# A nanobody against a DUF7673 domain

The surface that this nanobody covered was mostly helical, with a few adjoining loops, and mixed aromatic and aliphatic side chains with charged ones. It belonged to a DUF7673 domain-containing protein from Hyphomicrobiales. Every structure and binding effect here was predicted by computer, and none is an experimental finding.

Target: MDETTRAAFERLLTIARSDTGQSRRVADFILAWWNAMDLGGFDIADLFAVDEAIARDMATVFAYVASRPVAEYPEAYRTEIEDVIQQWRPDVWAKATEAV

Starting nanobody: QVQLVESGGGLVQAGGSLRLSCAVSGRLNPFDYVGWFRQAPGKEREFVATISWGDGSTLYADSVKGRFTISRDTAKNMVFLQMNSLKIEDTALYYCAVANPILNPNIPSPESYEYWGQGTQVTVSS

Modelled complex:
């Protein structure tokens, strides 16, 4: 991951881990890359519902993902992404970490 | 705490068939995957096939598509790998494993699997 993409993704992660009016939409974007099937997809119309700077960072990250020849995930940010899952998908998180 | 026991391995001639079984002890969640990996001597573990416990969705390595079929029996808590048209290069120790895709999104990667069986040997002769 190049520095421009990394910086964009880290800014998006910071927003997704906060509790602002846009944080849910940014979380939706990040989690759609991680596991859309179980965590939900990203509604492209939400690009109209976030600040322009956030939408440009989403576009930067999306362009990076689109250029990958094989599946790649942001596993270096696992700890931060798990926090996003706990915050925005708490029922899924509880089931996924349930001790049996 | 999930435990996995593979069975059904053996010696088979090229072009033949084998069916592997994986008995799962413990509870699986609907989003869990149960997969098969294989390892030849001196090589890294290689993804073979995986199936979603809940909805039965499958993913296959390109090298086995059309020849191998993964299936599950949720009532018996078992997963199967039907191996047809076997080749000498299919010779390996075959492992059953369980992954939680919420925590580990790269399902073909062995690093995404938390629980592993001890393996069953498949040997394909000419």
């Amino acid at each position: 991951m190049d520095e421009t993409t990394r910086a964009a993704f880290e800014r998006l992660l910071t927003i997704a881990r906060s509790d602002t009016g846009q944080s849910r939409r940014v979380a939706d974007f990040i989690l759609a890359w991680w596991n859309a099937m179980d965590l939900g997809g990203f509604d492209i119309a939400d690009l109209f519902a976030v600040d322009e700077a956030i939408a440009r960072d989403m576009a930067t990250v999306f362009a990076y993902v689109a250029s990958r020849p094989v599946a790649e995930y942001p596993e270096a940010y696992r700890t931060e992404i798990e926090d996003v899952i706990q915050q925005w998908r708490p029922d899924v998180w509880a089931k996924a970490t349930e001790a049996v | 705490q999930v435990q996995l026991v593979e069975s059904g391995g053996g010696l088979v001639q090229a072009g033949g068939s084998l069916r592997l079984s994986c008995a799962v002890s413990g509870r699986l969640n609907p989003f869990d995957y149960v997969g098969w990996f294989r390892q030849a001597p001196g090589k890294e573990r290689e993804f073979v096939a995986t199936i979603s416990w809940g909805d039965g969705s499958t993913l296959y390595a390109d090298s086995v598509k059309g020849r191998f079929t993964i299936s599950r029996d949720t009532a018996k808590n078992m997963v199967f790998l039907q191996m047809n048209s076997l080749k000498i290069e299919d010779t390996a120790l075959y492992y059953c494993a369980v992954a939680n895709p919420i925590l580990n999104p790269n399902i073909p990667s062995p690093e995404s699997y938390e629980y592993w069986g001890q393996g069953t040997q498949v040997t394909v002769s000419s």

Numbering runs sequentially along each chain, without an antibody scheme. The binder's CDR3 lay across target W34, L39, Y73, I85 and W93, while its CDR1 met target M37, K95 and A96. Each round mutated the baseline, meaning the best binder so far.

## 1. P101Q and N106Y

The P101Q/N106Y variant was predicted to lower affinity. Binder P101 had made a backbone hydrogen bond to target N35, and N106 had rested against target Y73. No reliable pose emerged, so neither replacement's contacts could be read.

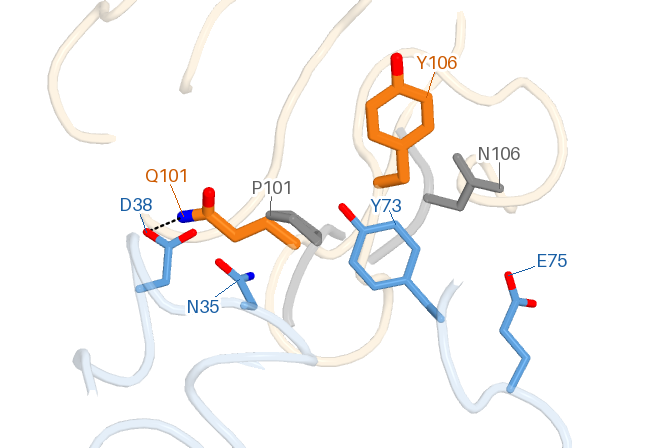
P101Q and N106Y near target N35, D38, Y73 and E75, with old side chains gray, new ones orange and target residues blue. Throughout, dashed lines are the polar contacts of just the one model drawn; the text goes by what most predictions agree on, which may be fewer bonds.

## 2. N100V and L103F

Computationally, the binder carrying N100V and L103F bound far less favorably than the baseline. Binder N100 had hydrogen-bonded to the backbone of target A96, which valine's side chain cannot do. L103 had packed on target W93, where phenylalanine may have been too bulky. Placement became uncertain, leaving both explanations open.

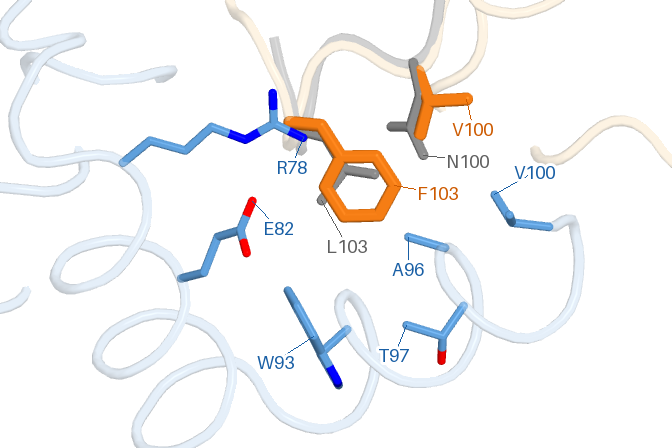
N100V and L103F near target R78, W93 and A96.

## 3. Y33W and N106E

Y33W and N106E together greatly weakened predicted binding. The original residues had touched target M37 and Y73, respectively. Both replacements were larger and one added charge, but without a trustworthy pose the cause stayed unclear.

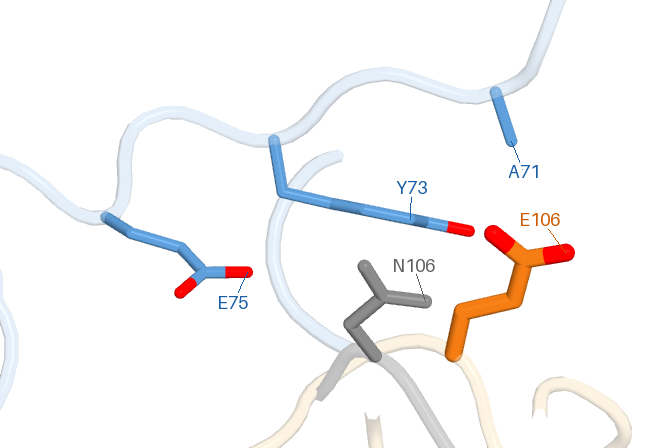
N106E near target A71, Y73 and E75.

## 4. N106R

Predicted binding strength for N106R was far below the baseline's, and the complex could not be modelled confidently. Compact asparagine had fitted against target Y73; perhaps long, charged arginine needed more room.

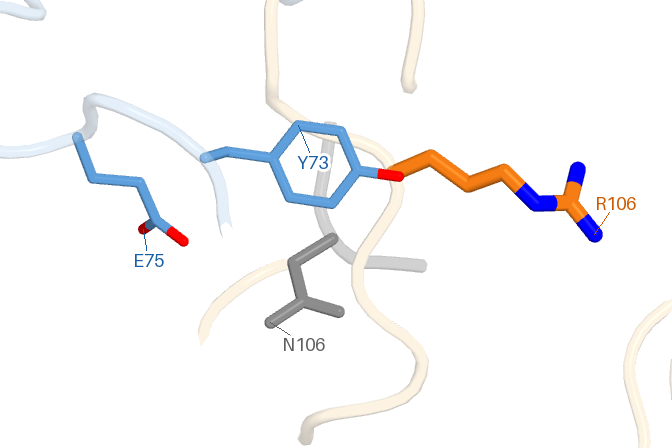
N106R, overlaid on the earlier design's pose, near target Y73 and E75.

## 5. F31L and Y33F

When the binder took on F31L and Y33F, its modelled engagement was severely impaired. These mutations removed the ring lying on target K95 and A96, and the hydroxyl from the residue touching target M37. No dependable pose remained to show which mattered.

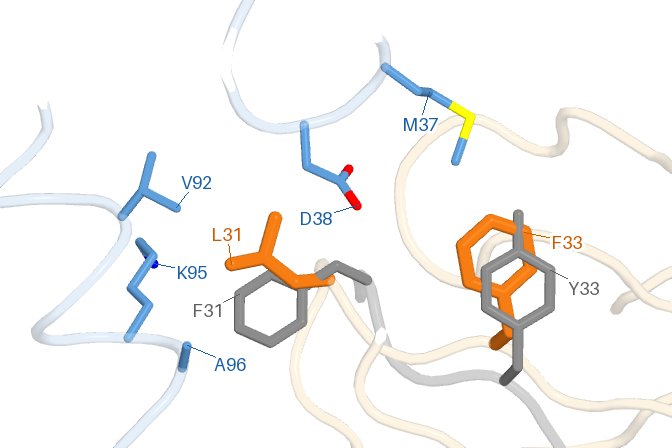
F31L and Y33F near target M37, K95 and A96.

## 6. N106Y

N106Y alone was predicted to lower affinity sharply, again without a credible pose. Tyrosine, glutamate and arginine had now all featured in losing variants. All exceed asparagine in size, suggesting limited space beside target Y73.

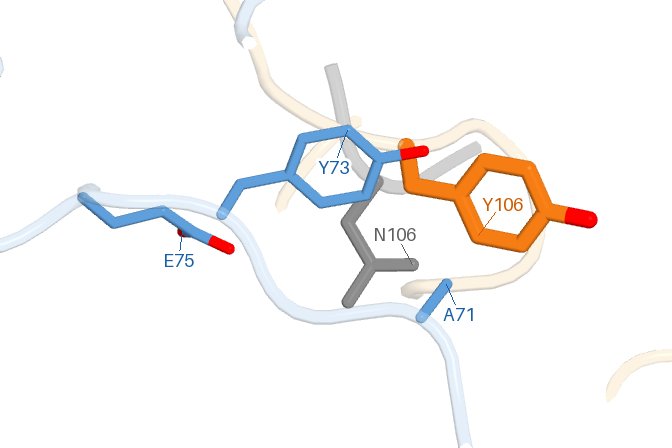
N106Y, overlaid on the earlier design's pose, near target A71, Y73 and E75.

## 7. F31Y

Computationally, the F31Y binder bound far more favorably and became the baseline. Tyrosine kept phenylalanine's packing on target K95 and A96 and also reached target D38 and V92. Binder N29 gained a hydrogen bond to the backbone of target A96. The added hydroxyl plausibly suited this partly polar patch, although no hydrogen bond from it was seen.

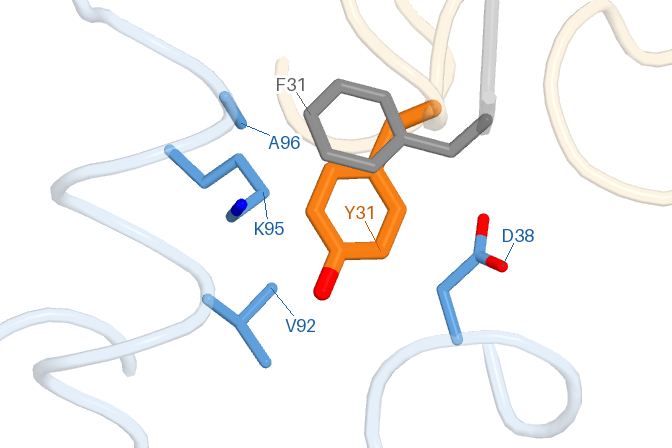
F31Y near target D38, V92, K95 and A96.

## 8. I102M and N104A

I102M with N104A greatly weakened predicted binding and left the pose unresolved. Binder I102 had packed against target D38, L39, I85, V92 and A96, while N104 had hydrogen-bonded to target R78. Reshaping the first side chain or shortening the second could each have loosened the loop.

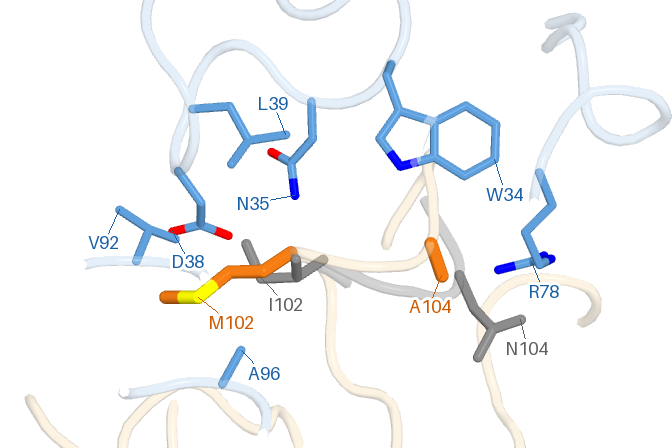
I102M and N104A near target W34, L39, R78 and V92.

## 9. P101V and I102S

Predicted binding for P101V with I102S fell far below the baseline, with no convincing placement. Valine lacks the ring that restrained the binder's backbone beside target N35. Small, polar serine would probably leave isoleucine's largely hydrophobic site underfilled.

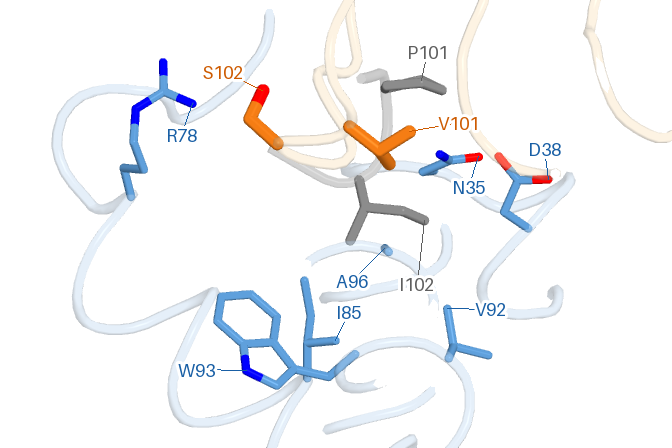
P101V and I102S, overlaid on the earlier design's pose, near target N35, I85 and V92.

## 10. Y33T and P105L

With Y33T and P105L, modelled engagement was badly impaired and the pose uncertain. Binder Y33 had by now only grazed target M37, whereas P105 had nestled against target W34 and Y73. Proline packs well on aromatic rings, making its loss the likelier, though unproven, cause.

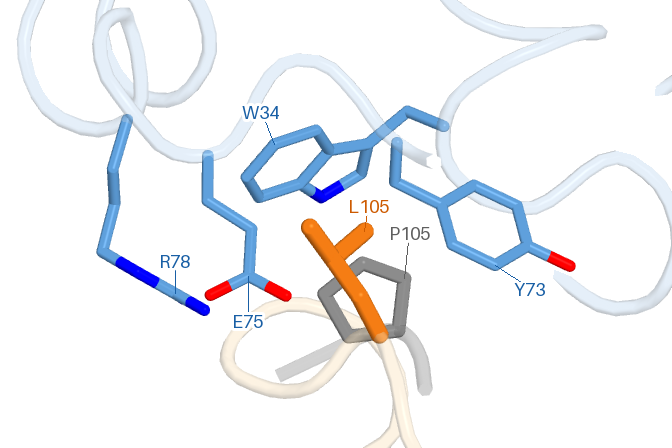
P105L near target W34, Y73 and R78.

## 11. R27Y and N29M

The R27Y/N29M variant was predicted to lower affinity steeply and gave no reliable pose. Binder R27 had leaned on target V100, and N29 had hydrogen-bonded to the backbone of target A96. Methionine lacks the amide for such a bond, a possible part of the cost.

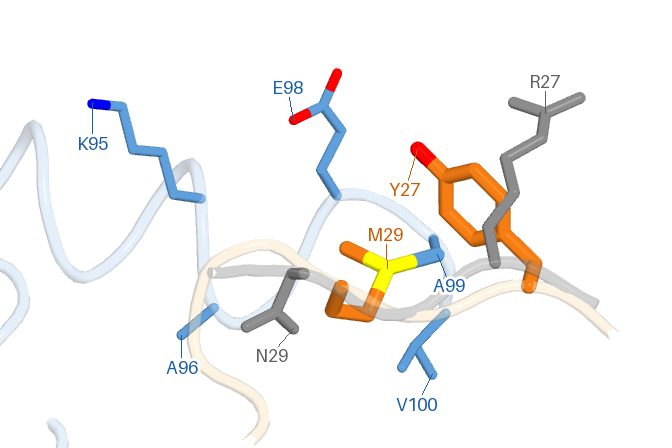
R27Y and N29M near target K95, A96 and V100.

## 12. R27V and N100V

Computationally, the binder carrying R27V and N100V bound far less favorably, and its position was unresolved. Valines replaced a long side chain touching target V100 and an amide bonded to target A96. N100V had now appeared in two large losses, though never alone.

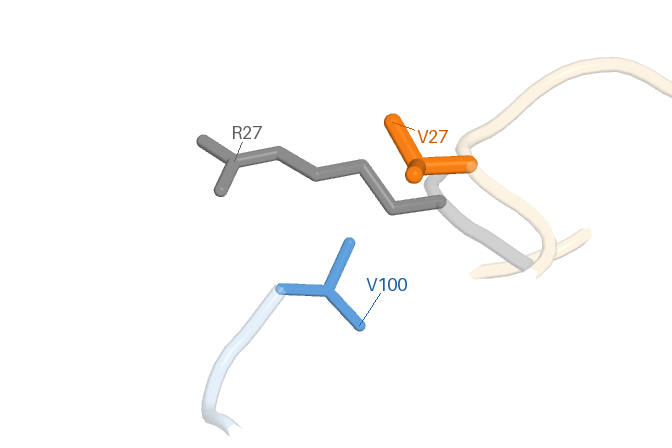
R27V near target V100.

## 13. D32Y and N104Y

D32Y with N104Y strengthened predicted binding, and both were carried forward. Binder Y104 traded asparagine's hydrogen bond to target R78 for packing against it, an arrangement that suits aromatic rings and arginine. Binder L103 also gained contact with target E82. Y32 merely brushed target V100, where aspartate had made no steady contact. Position 104 looked more influential, but was not tested alone.

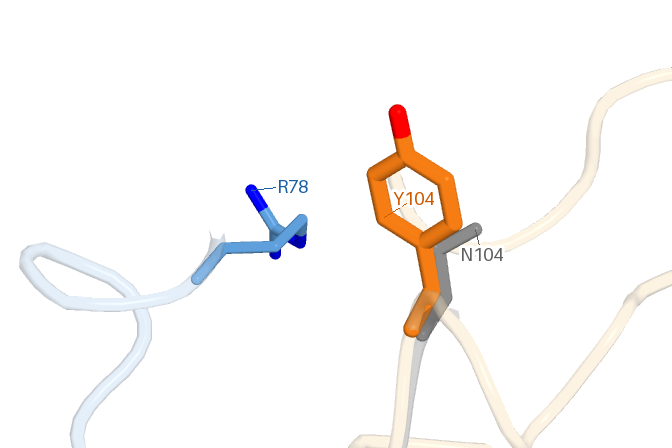
N104Y beside target R78.

## 14. P101T and I102M

Predicted binding strength for P101T with I102M was lower than the baseline's. Methionine kept all of isoleucine's partners, including the backbone hydrogen bond to target W34, and binder N29 gained packing on target A96. Threonine, however, lost proline's backbone bond to target N35 and only skimmed N35 and D38. That loss may have explained the decline, although methionine's flexibility could have contributed.

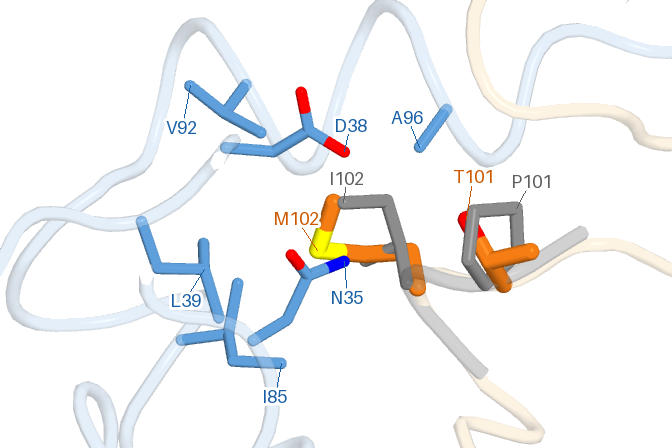
P101T and I102M near target N35, D38, L39 and I85.

## 15. Y31W and Y104D

Once the binder took on Y31W and Y104D, modelled engagement dropped sharply and no firm pose survived. Tryptophan may have crowded the site formed by target D38, V92, K95 and A96. Aspartate offered target R78 an opposite charge but gave up the ring that had packed on it.

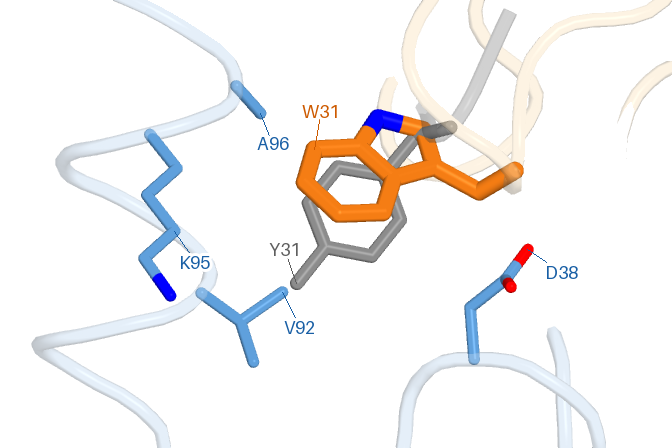
Y31W near target D38, V92, K95 and A96.

## 16. Y32I and E111S

The Y32I/E111S variant was predicted to enhance affinity and became the baseline. Position 32 lost its faint touch on target V100, position 111 had no steady target contact before or after, and binder P30 stopped packing on target K95. The contacts did not explain the gain.

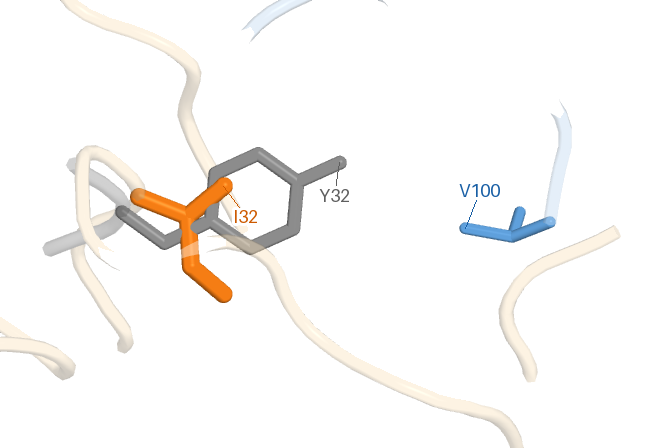
Y32I near target V100.

## 17. Y33R and S52T

Computationally, the binder carrying Y33R and S52T bound more favorably, and both mutations were kept. Binder Y33 had no longer held any steady target contact, whereas R33 formed a salt bridge with target D38. Position 52 made no lasting contact as either residue, so the charge pair was the likelier contributor.

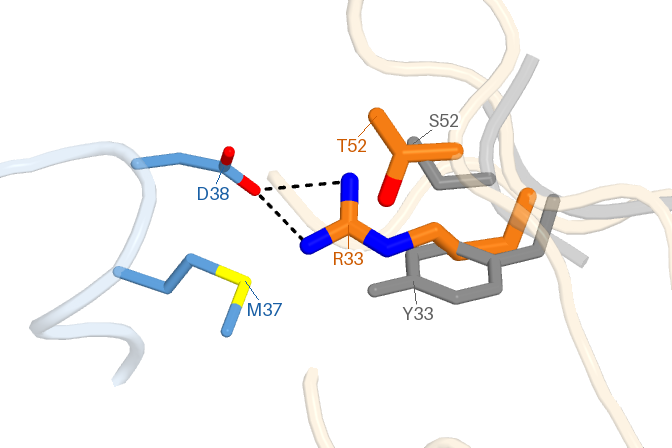
Y33R and S52T, with target M37 and D38.

## What this target wants

The best design carried F31Y, D32I, Y33R, S52T, N104Y and E111S. Its interface was modelled confidently, and its predicted binding was far better than at the start.

Final nanobody: QVQLVESGGGLVQAGGSLRLSCAVSGRLNPYIRVGWFRQAPGKEREFVATITWGDGSTLYADSVKGRFTISRDTAKNMVFLQMNSLKIEDTALYYCAVANPILYPNIPSPSSYEYWGQGTQVTVSS

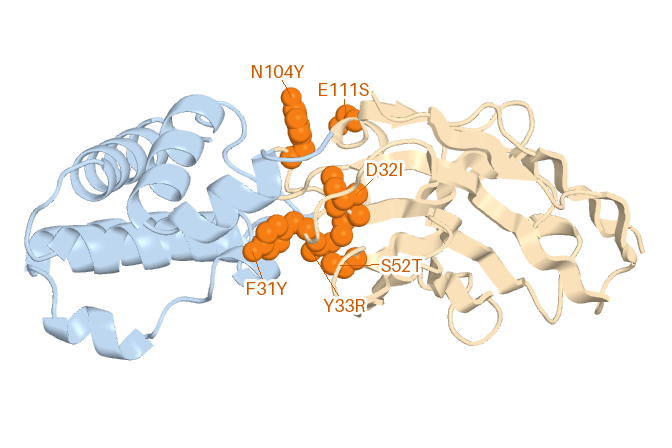
The final complex, with the target pale blue, the binder pale orange and side chains differing from the start as orange spheres.

In CDR3, the predictions favored a hydrophobic center: isoleucine at 102 against target L39, I85 and V92, and leucine at 103 against target W93. They favored prolines at 101 and 105, tyrosine at 104 on target R78, and compact asparagine at 106 beside target Y73.

In CDR1, they favored tyrosine at 31, the only mutation to bring a predicted gain by itself, and arginine at 33 opposite target D38. Asparagines at binder positions 29 and 100 held the backbone of target A96.

The predictions argued most directly against larger side chains at 106. On the weaker evidence of paired mutations, they also discouraged replacing the CDR3 prolines, shrinking 102, putting leucine or tryptophan at 31, or removing the amides at 29 and 100.